Shaping a nanobody against a DUF5615 domain-containing protein

Our target is a bacterial DUF5615 domain-containing protein, with this sequence: MSVHVLVDMNLTPNWVGYFATHGIDSTHWSTVGDPAAPDTELMEWARINHAAIFTYDLDFGTALALTGAAGPSVIQLRGRDVLPSQAGSTVVKVLQKYAAEIEAGALVVIDETRLRVRILPLGD

Our binder is a nanobody, and it starts out as: EVQLVESGGGLVQAGGSLRLSCVASGITFGDGYIAWYRQPPGNERDWVATIHRGETEYADSVKGRFTVSRDNAKNTLYLQMNSLEPEDTATYYCWDSKNKIWGQGTLVTVSS

Here is the predicted structure of the unmutated complex.
């Protein structure tokens, strides 16, 4: 997968090491920005760096969809299992399967409870 | 009032141990992960350890020396720190990812 993943503060930094073992390049927000930064700052960083945001925050994905912005892509994890040991294989499979959509701009919702993935292409 | 309060920091000699506590008040710890971070003097805040639903994760620099645990009855997060080294000197912060709140921090100083 050629797109960089920015991991939000609501997901553990251990995701970076997990992604690396699966050939996914990523950065955790705590290493590049203010941990208290608003979502708009994360979105700007991701746009500049051509990254997709990986997050647990429902409001973050909703804000992106409402703006109709031309990016960044957002991968939203829903459910109670937020660690790589719990959700890692599912997340990696989704990122690999929908890589083209994520590169083109999408909101990807991974619903662990319903075992569903929803792809909402972002538009201009 | 919603807050996280860390305690248990202090001065300890290298090789020693400390146990930090983080007590949540006004809330119960949320569904997200709960973590310890630390900020060495003059440096950025670094991740230390995570606990979520009984699963634990550790930064490489602390594996085998630190143990994170949780007591749900006391609404408290713990960090047991053993074999302390001078590089462990930092202010230690509790982070509740779901509620997006930090504690005030507790200073740990490890002397040689």
């Amino acid at each position: 997968m050629s797109v960089h993943v920015l991991v939000d503060m609501n997901l553990t930094p251990n995701w970076v090491g997990y992604f690396a073992t699966h050939g996914i390049d990523s950065t955790h927000w705590s290493t590049v920005g203010d941990p208290a930064a608003p979502d708009t700052e994360l979105m700007e960083w991701a746009r500049i760096n051509h990254a997709a945001i990986f997050t647990y925050d429902l409001d973050f994905g909703t804000a992106l969809a409402l703006t109709g912005a031309a990016g960044p892509s957002v991968i939203q994890l829903r459910g109670r299992d937020v660690l790589p040991s719990q959700a890692g294989s599912t997340v990696v499979k989704v990122l690999q399967k929908y890589a083209a959509e994520i590169e083109a701009g999408a909101l990807v919702v991974i619903d662990e409870t319903r075992l569903r993935v929803r792809i909402l292409p972002l538009g201009d | 009032e919603v807050q996280l309060v860390e305690s248990g920091g202090g001065l300890v000699q290298a090789g020693g141990s400390l146990r930090l506590s983080c007590v949540a008040s006004g809330i119960t710890f949320g569904d997200g992960y709960i973590a310890w971070y630390r900020q060495p003097p003059g440096n950025e805040r670094d991740w230390v350890a995570t606990i979520h639903r009984g699963e634990t994760e550790y930064a490489d620099s602390v594996k085998g020396r630190f143990t994170v645990s949780r007591d749900n009855a006391k609404n408290t997060l713990y960090l047991q720190m053993n074999s302390l080294e001078p590089e462990d000197t930092a202010t230690y912060y509790c982070w509740d990812s779901k509620n997006k709140i930090w504690g005030q921090g507790t200073l740990v100083t490890v002397s040689s």

Residues are numbered sequentially along each chain, so these are not standard antibody numbers. Every structure and every effect on binding you will meet here is computed, and none is measured.

Let's look at the site. The target offers a loop from M9 to T12, running into a helix at P13 and N14, and a second stretch from R80 to Q86. Against the first, the binder places Y33 from CDR1, T50 and E57 from CDR2, W95 and S97 from CDR3, and the framework residues Y37, W47 and W102. The second is met by CDR2, chiefly through H52, R53 and E55. The binder's K100 also forms a salt bridge with the target's D57. Each step is made on the best design so far, which we will call the current lead, and is judged against it.

1. We begin with R53L, E55H and N99H, which together make predicted binding weaker. In the starting design, binder R53 lies against target R80, one positive charge beside another, while binder E55 rests on target L83 and Q86. Binder N99 has no lasting contact with the target. The variant cannot be placed reliably, so we have no new contacts to read, and we cannot assign the loss to any one substitution. The starting design remains the current lead.

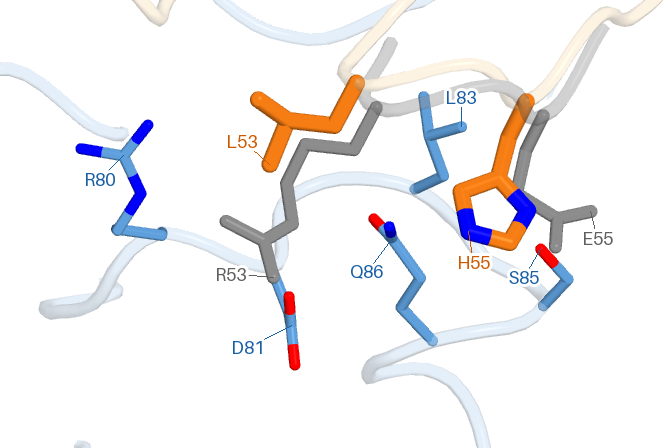
R53L and E55H near target R80, D81, L83 and Q86, with old side chains in gray, new ones in orange and target residues in blue. In every panel, a dashed line is a polar contact in that particular model; the description keeps to bonds found in a majority of the models.

2. The sequence containing E57D is predicted to bind the target more loosely. The binder's glutamate hydrogen-bonds to target T12 and N14 and leans against N14 and L83. Aspartate has the same charge on a side chain one carbon shorter, and here it holds only N14. Binder T50 picks up some packing against target T12, but that apparently does not make up for the lost reach in this setting. We keep E57.

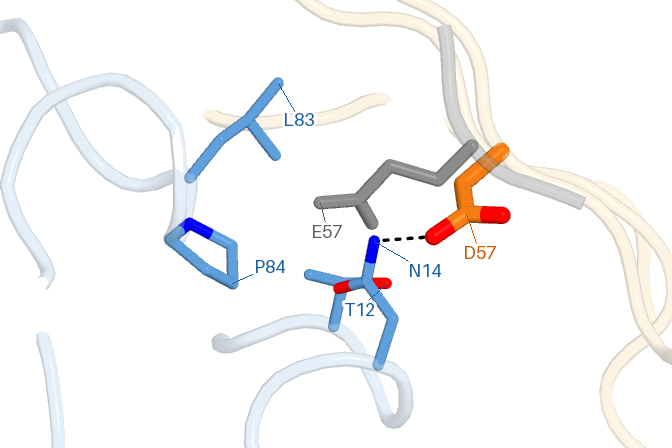
E57D, shown with target T12, N14, L83 and P84.

3. In the model, Y33R appears to compromise binding severely. The binder's tyrosine lies along the target loop from M9 to T12 and hydrogen-bonds to the backbone of M9. With arginine there is no trustworthy arrangement of the complex to inspect. One reasonable inference is that a long, charged side chain is costly to bury against a loop with no acidic residue to balance it. The substitution is dropped.

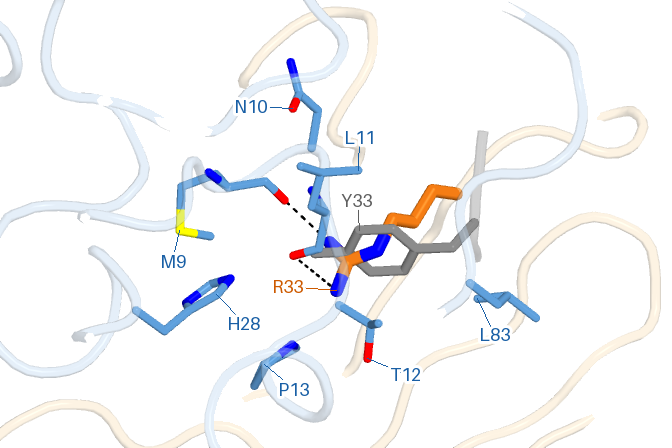
Y33R beside target residues M9 to P13, H28 and L83.

4. The bottom line on S97R is much poorer predicted binding. The binder's small serine, in CDR3, sits against target N10. Arginine is far longer and brings a charge, so it may simply not fit there, although the modelled complex is too uncertain to show us. We stay with the current lead.

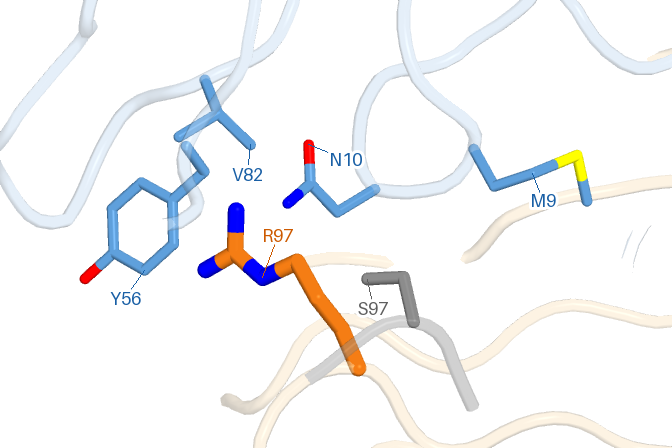
S97R with target M9, N10, Y56 and V82.

5. E55Q makes predicted binding essentially no different. The binder's glutamate rests against target L83 and Q86, whereas glutamine only grazes L83, S85 and Q86. Nearby, binder H52 loses its hydrogen bond to target Q86. This suggests that neither the negative charge nor that bond contributes much on balance. With nothing gained, the current lead stands.

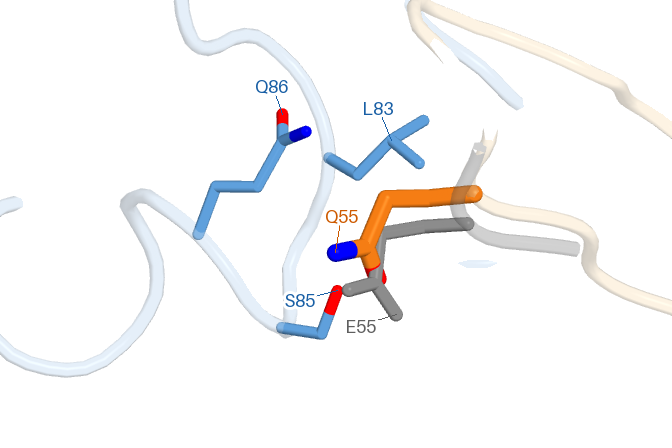
E55Q next to target L83, S85 and Q86.

6. The sequence containing E57W is expected to hold the target more loosely. Tryptophan puts a bulky ring system in place of the carboxylate that hydrogen-bonds to target T12 and N14. The model gives no dependable picture of where that ring goes, but a likely reading is that these polar target side chains are better served by a hydrogen-bond acceptor. We leave this one behind.

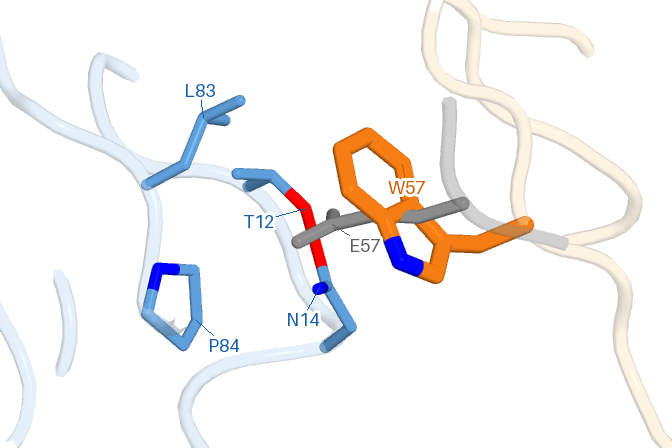
E57W, with target T12, N14, L83 and P84 drawn.

7. By the calculation, combining E55H, S97N and N99H appears to weaken binding. The substitutions touch both parts of the site, since binder E55 meets target L83 and Q86 and binder S97 meets target N10. Their replacements cannot be located with any certainty. Notice that this set shares E55H and N99H with step 1, but neither step separates their effects. The starting design is still the current lead.

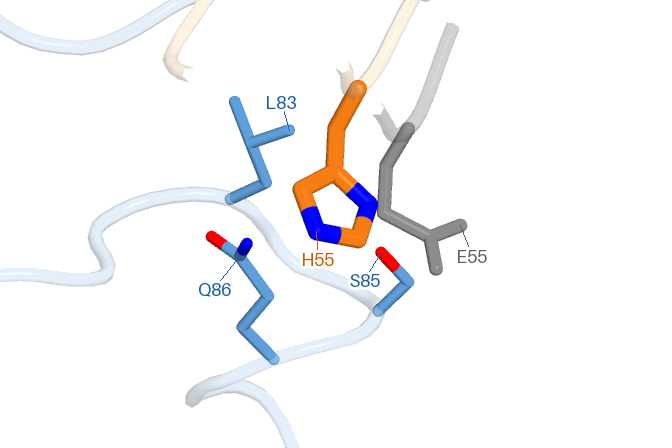
E55H alongside target L83, S85 and Q86.

8. The bottom line on Y33L, E55H and E57D together is improved binding in the model. Binder L33 gives up the tyrosine's contacts with target M9, including the backbone hydrogen bond, but still covers N10, L11 and T12. Binder H55 loses touch with target L83 and gains a hydrogen bond to Q86. Binder D57 hydrogen-bonds to both T12 and N14 of the target, which it did not manage in step 2. Elsewhere, binder T50 loses its hydrogen bond to target T12, and binder H52 lets go of target L83 and Q86. We cannot credit any single substitution, but E57D was unfavorable alone, so a residue's neighbors may well change what it can do. All three go into the new current lead.

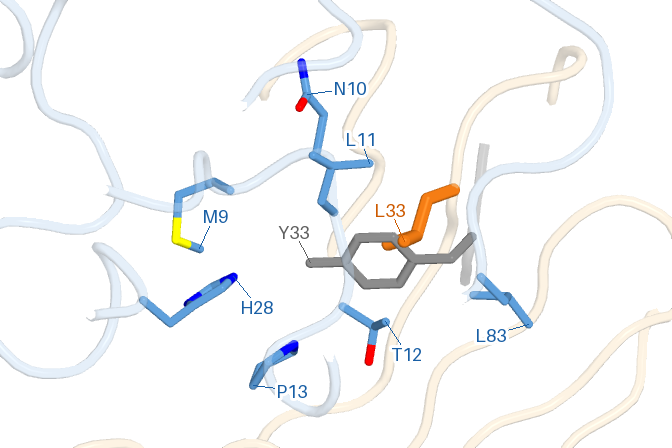
Y33L beside target residues M9 to P13, H28 and L83.

9. S97N, now on its own, makes predicted binding stronger. Where serine touched only target N10, asparagine reaches M9 as well, plausibly filling a little spare room beside the loop. Other contacts shift too. Binder W47 meets target T12, binder H52 meets target Y56, and binder R53 hydrogen-bonds to Y56 while easing off target R80. In exchange, binder L33 loses target L11, and binder W95 loses its hydrogen bond to the M9 backbone. The benefit may therefore be spread across the interface. We carry N97 forward, and we can infer that the loss in step 7 came from N99H or from the different surrounding sequence.

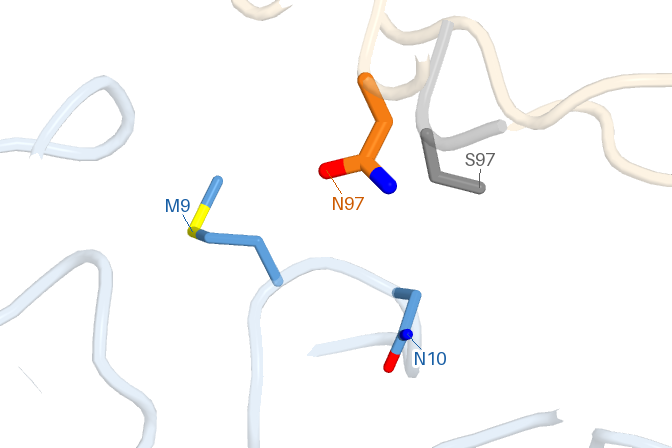
S97N with target M9 and N10.

10. The sequence containing N97Q is computed to bind far more loosely. Glutamine offers the same amide one carbon farther out, and it touches the same target residues, M9 and N10. The only contact lost is the packing of binder D57 against target T12, which hardly explains so large a drop. A tight limit on side-chain length is one possibility. N97 stays.

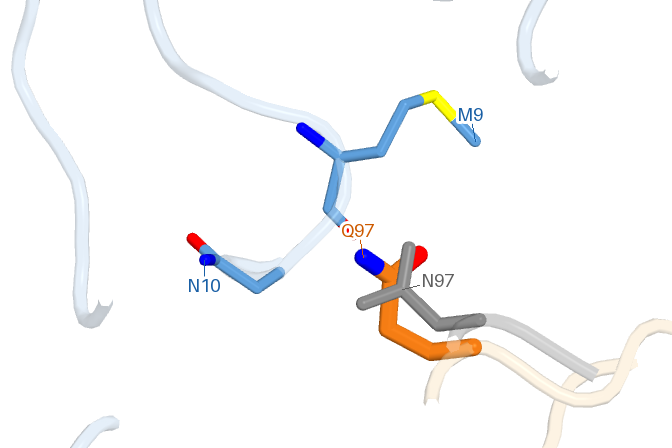
N97Q next to target M9 and N10.

11. In the model, R53L appears to boost binding. The binder's arginine hydrogen-bonds to target Y56, but it also holds a positive charge close to target R80. Leucine gives up the hydrogen bond and nestles against both Y56 and R80. Binder L33 regains target L11, while binder W47 and T50 draw away from target T12. The likely lesson is that removing repulsion while keeping nonpolar contact is worth more here than that hydrogen bond. This substitution was also part of step 1, so a losing combination can contain something useful in another setting. L53 joins the current lead.

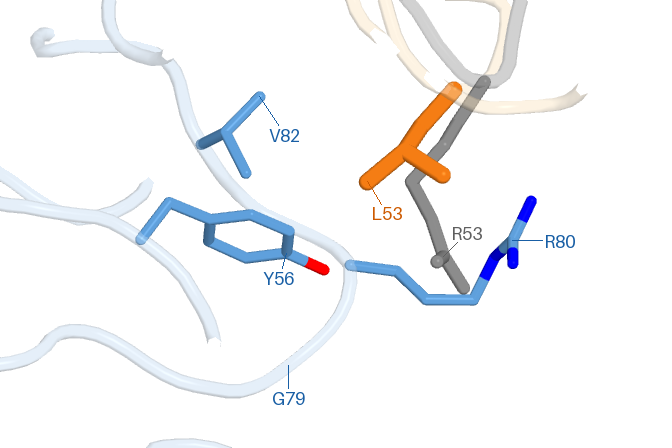
R53L among target Y56, G79, R80 and V82.

12. For Y58V, the bottom line is that predicted binding is about the same. This binder position, in CDR2, hydrogen-bonds to target N14 through its backbone, and valine does so just as tyrosine does. That is probably why the aromatic ring can go at so little cost. The current lead keeps Y58.

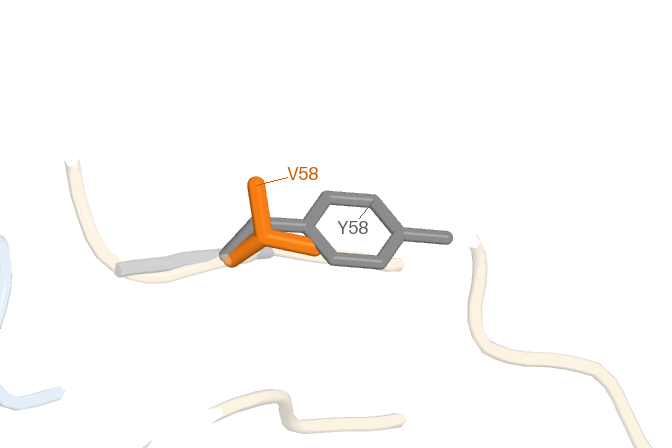
Y58V on the binder, with no target residue near enough to draw.

13. N97V makes modelled binding much weaker. Valine stays against target N10 but loses M9. Further out, binder L33, Y37 and L53 lose contact with target L11, S30 and Y56, respectively. Binder T50 gains packing against target T12, and binder K100 gains a hydrogen bond to the backbone of target A37, evidently without compensating. A nonpolar side chain that branches right next to the backbone may seat the binder differently on the loop. We hold on to asparagine.

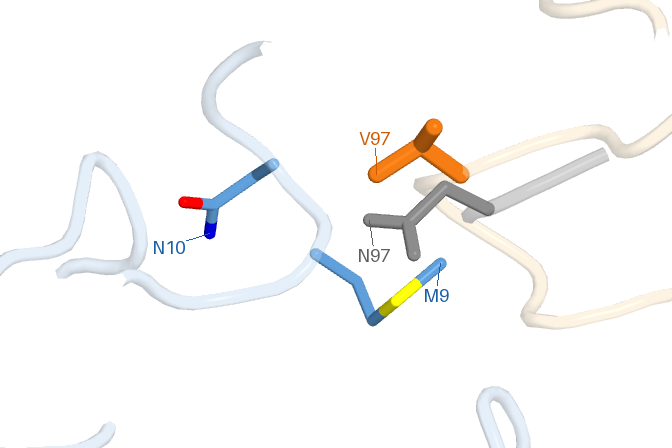
N97V, shown with target M9 and N10.

14. The sequence containing L53A is predicted to bind less tightly. The binder's leucine touches target Y56 and R80, while alanine keeps no consistent contact with the target. Binder W47 and T50 settle back against target T12, but the design still falls short. Alanine avoids the charge repulsion just as leucine does, so this comparison suggests that leucine's packing has value of its own. L53 is retained.

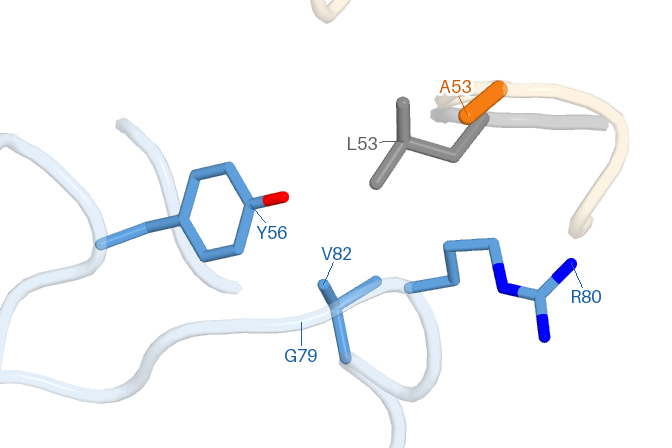
L53A among target Y56, G79, R80 and V82.

15. By the calculation, Y58Q appears to be neutral. The binder's backbone hydrogen bond to target N14 survives with a polar, flexible side chain in place of the ring. Binder D57 loses its packing against target T12 with little consequence, which is another reason to doubt that the same loss explains step 10. The current lead is unchanged.

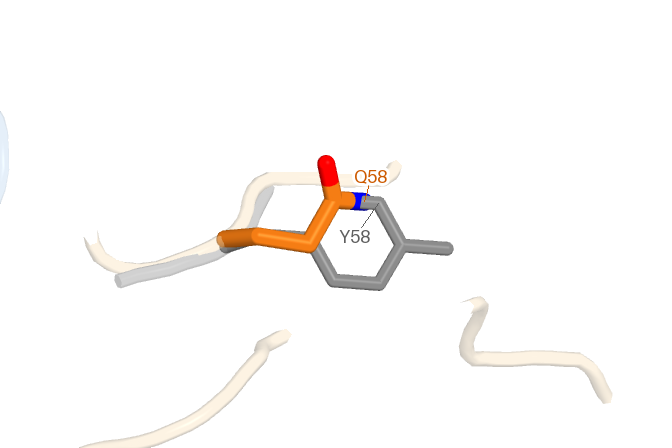
Y58Q on the binder, with no target residue within drawing distance.

16. The bottom line on D31E is that computed binding is practically unaffected. The binder's aspartate, in CDR1, only brushes target R80, and the longer glutamate reaches it to form a salt bridge. You might expect that to help, and the contacts do not tell us why it doesn't. Perhaps the attraction only repays the cost of shedding water and ordering flexible side chains. We keep D31.

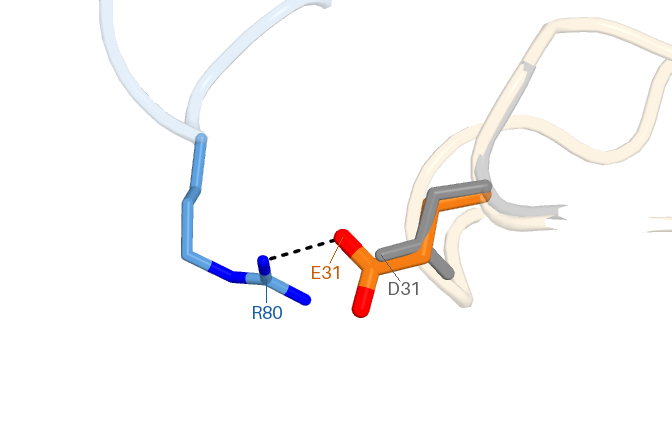
D31E with target R80.

17. Y58T makes no appreciable difference to predicted binding. Threonine preserves the backbone hydrogen bond to target N14, and binder L53 picks up a contact with target V82 to no clear benefit. Tyrosine, valine, glutamine and threonine all fare alike here, as we would expect if the backbone does the work. The substitution is not carried forward.

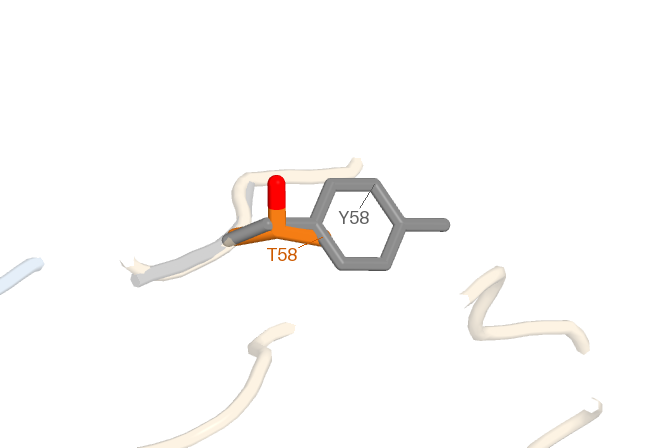
Y58T on the binder, with no target residue close enough to show.

The best design overall is the one from step 11. It carries Y33L, R53L, E55H, E57D and S97N, it is predicted to bind far better than the starting design, and its interface is modelled with confidence.

Here is its sequence: EVQLVESGGGLVQAGGSLRLSCVASGITFGDGLIAWYRQPPGNERDWVATIHLGHTDYADSVKGRFTVSRDNAKNTLYLQMNSLEPEDTATYYCWDNKNKIWGQGTLVTVSS

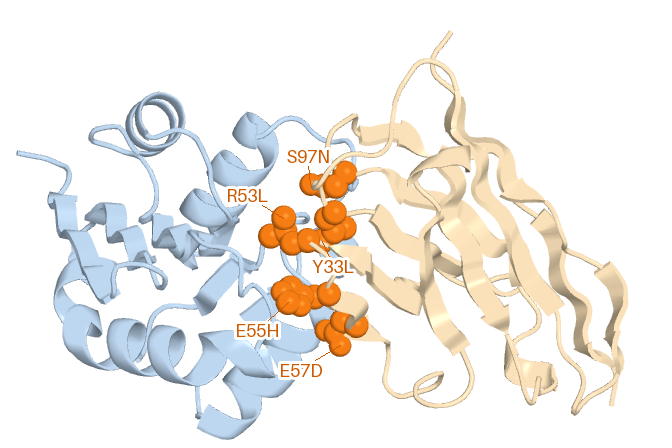
The whole final complex, with the target in pale blue, the binder in pale orange and the side chains that differ from the start as orange spheres.

So what does this target want from a binder? Along the target's loop from M9 to T12, the predictions favor asparagine at binder position 97, against M9 and N10. Serine does less well there, and glutamine, valine and arginine are all strongly disfavored. They also favor a set of three binder residues, whose benefit we have seen only together: a nonpolar leucine at 33 against target N10 and L11, a histidine at 55 that hydrogen-bonds to target Q86 and the backbone of R80, and an aspartate at 57 that hydrogen-bonds to target T12 and N14. Arginine at 33 and tryptophan at 57 are best avoided, as is shortening 57 to aspartate by itself.

Beside target Y56 and R80, the predictions favor an uncharged side chain at binder position 53 with enough bulk to reach both, so leucine is preferred to arginine or alanine. Around these positions, binder Y37, W47, H52, W95, K100 and W102 complete the modelled interface, although no step tests them. Binder position 58 seems to need only its backbone, and a salt bridge from position 31 adds no clear advantage. Above all, the predictions favor side chains closely sized to the target's loops, hydrogen-bond partners for its T12, N14 and Q86, and no positive charge facing its R80.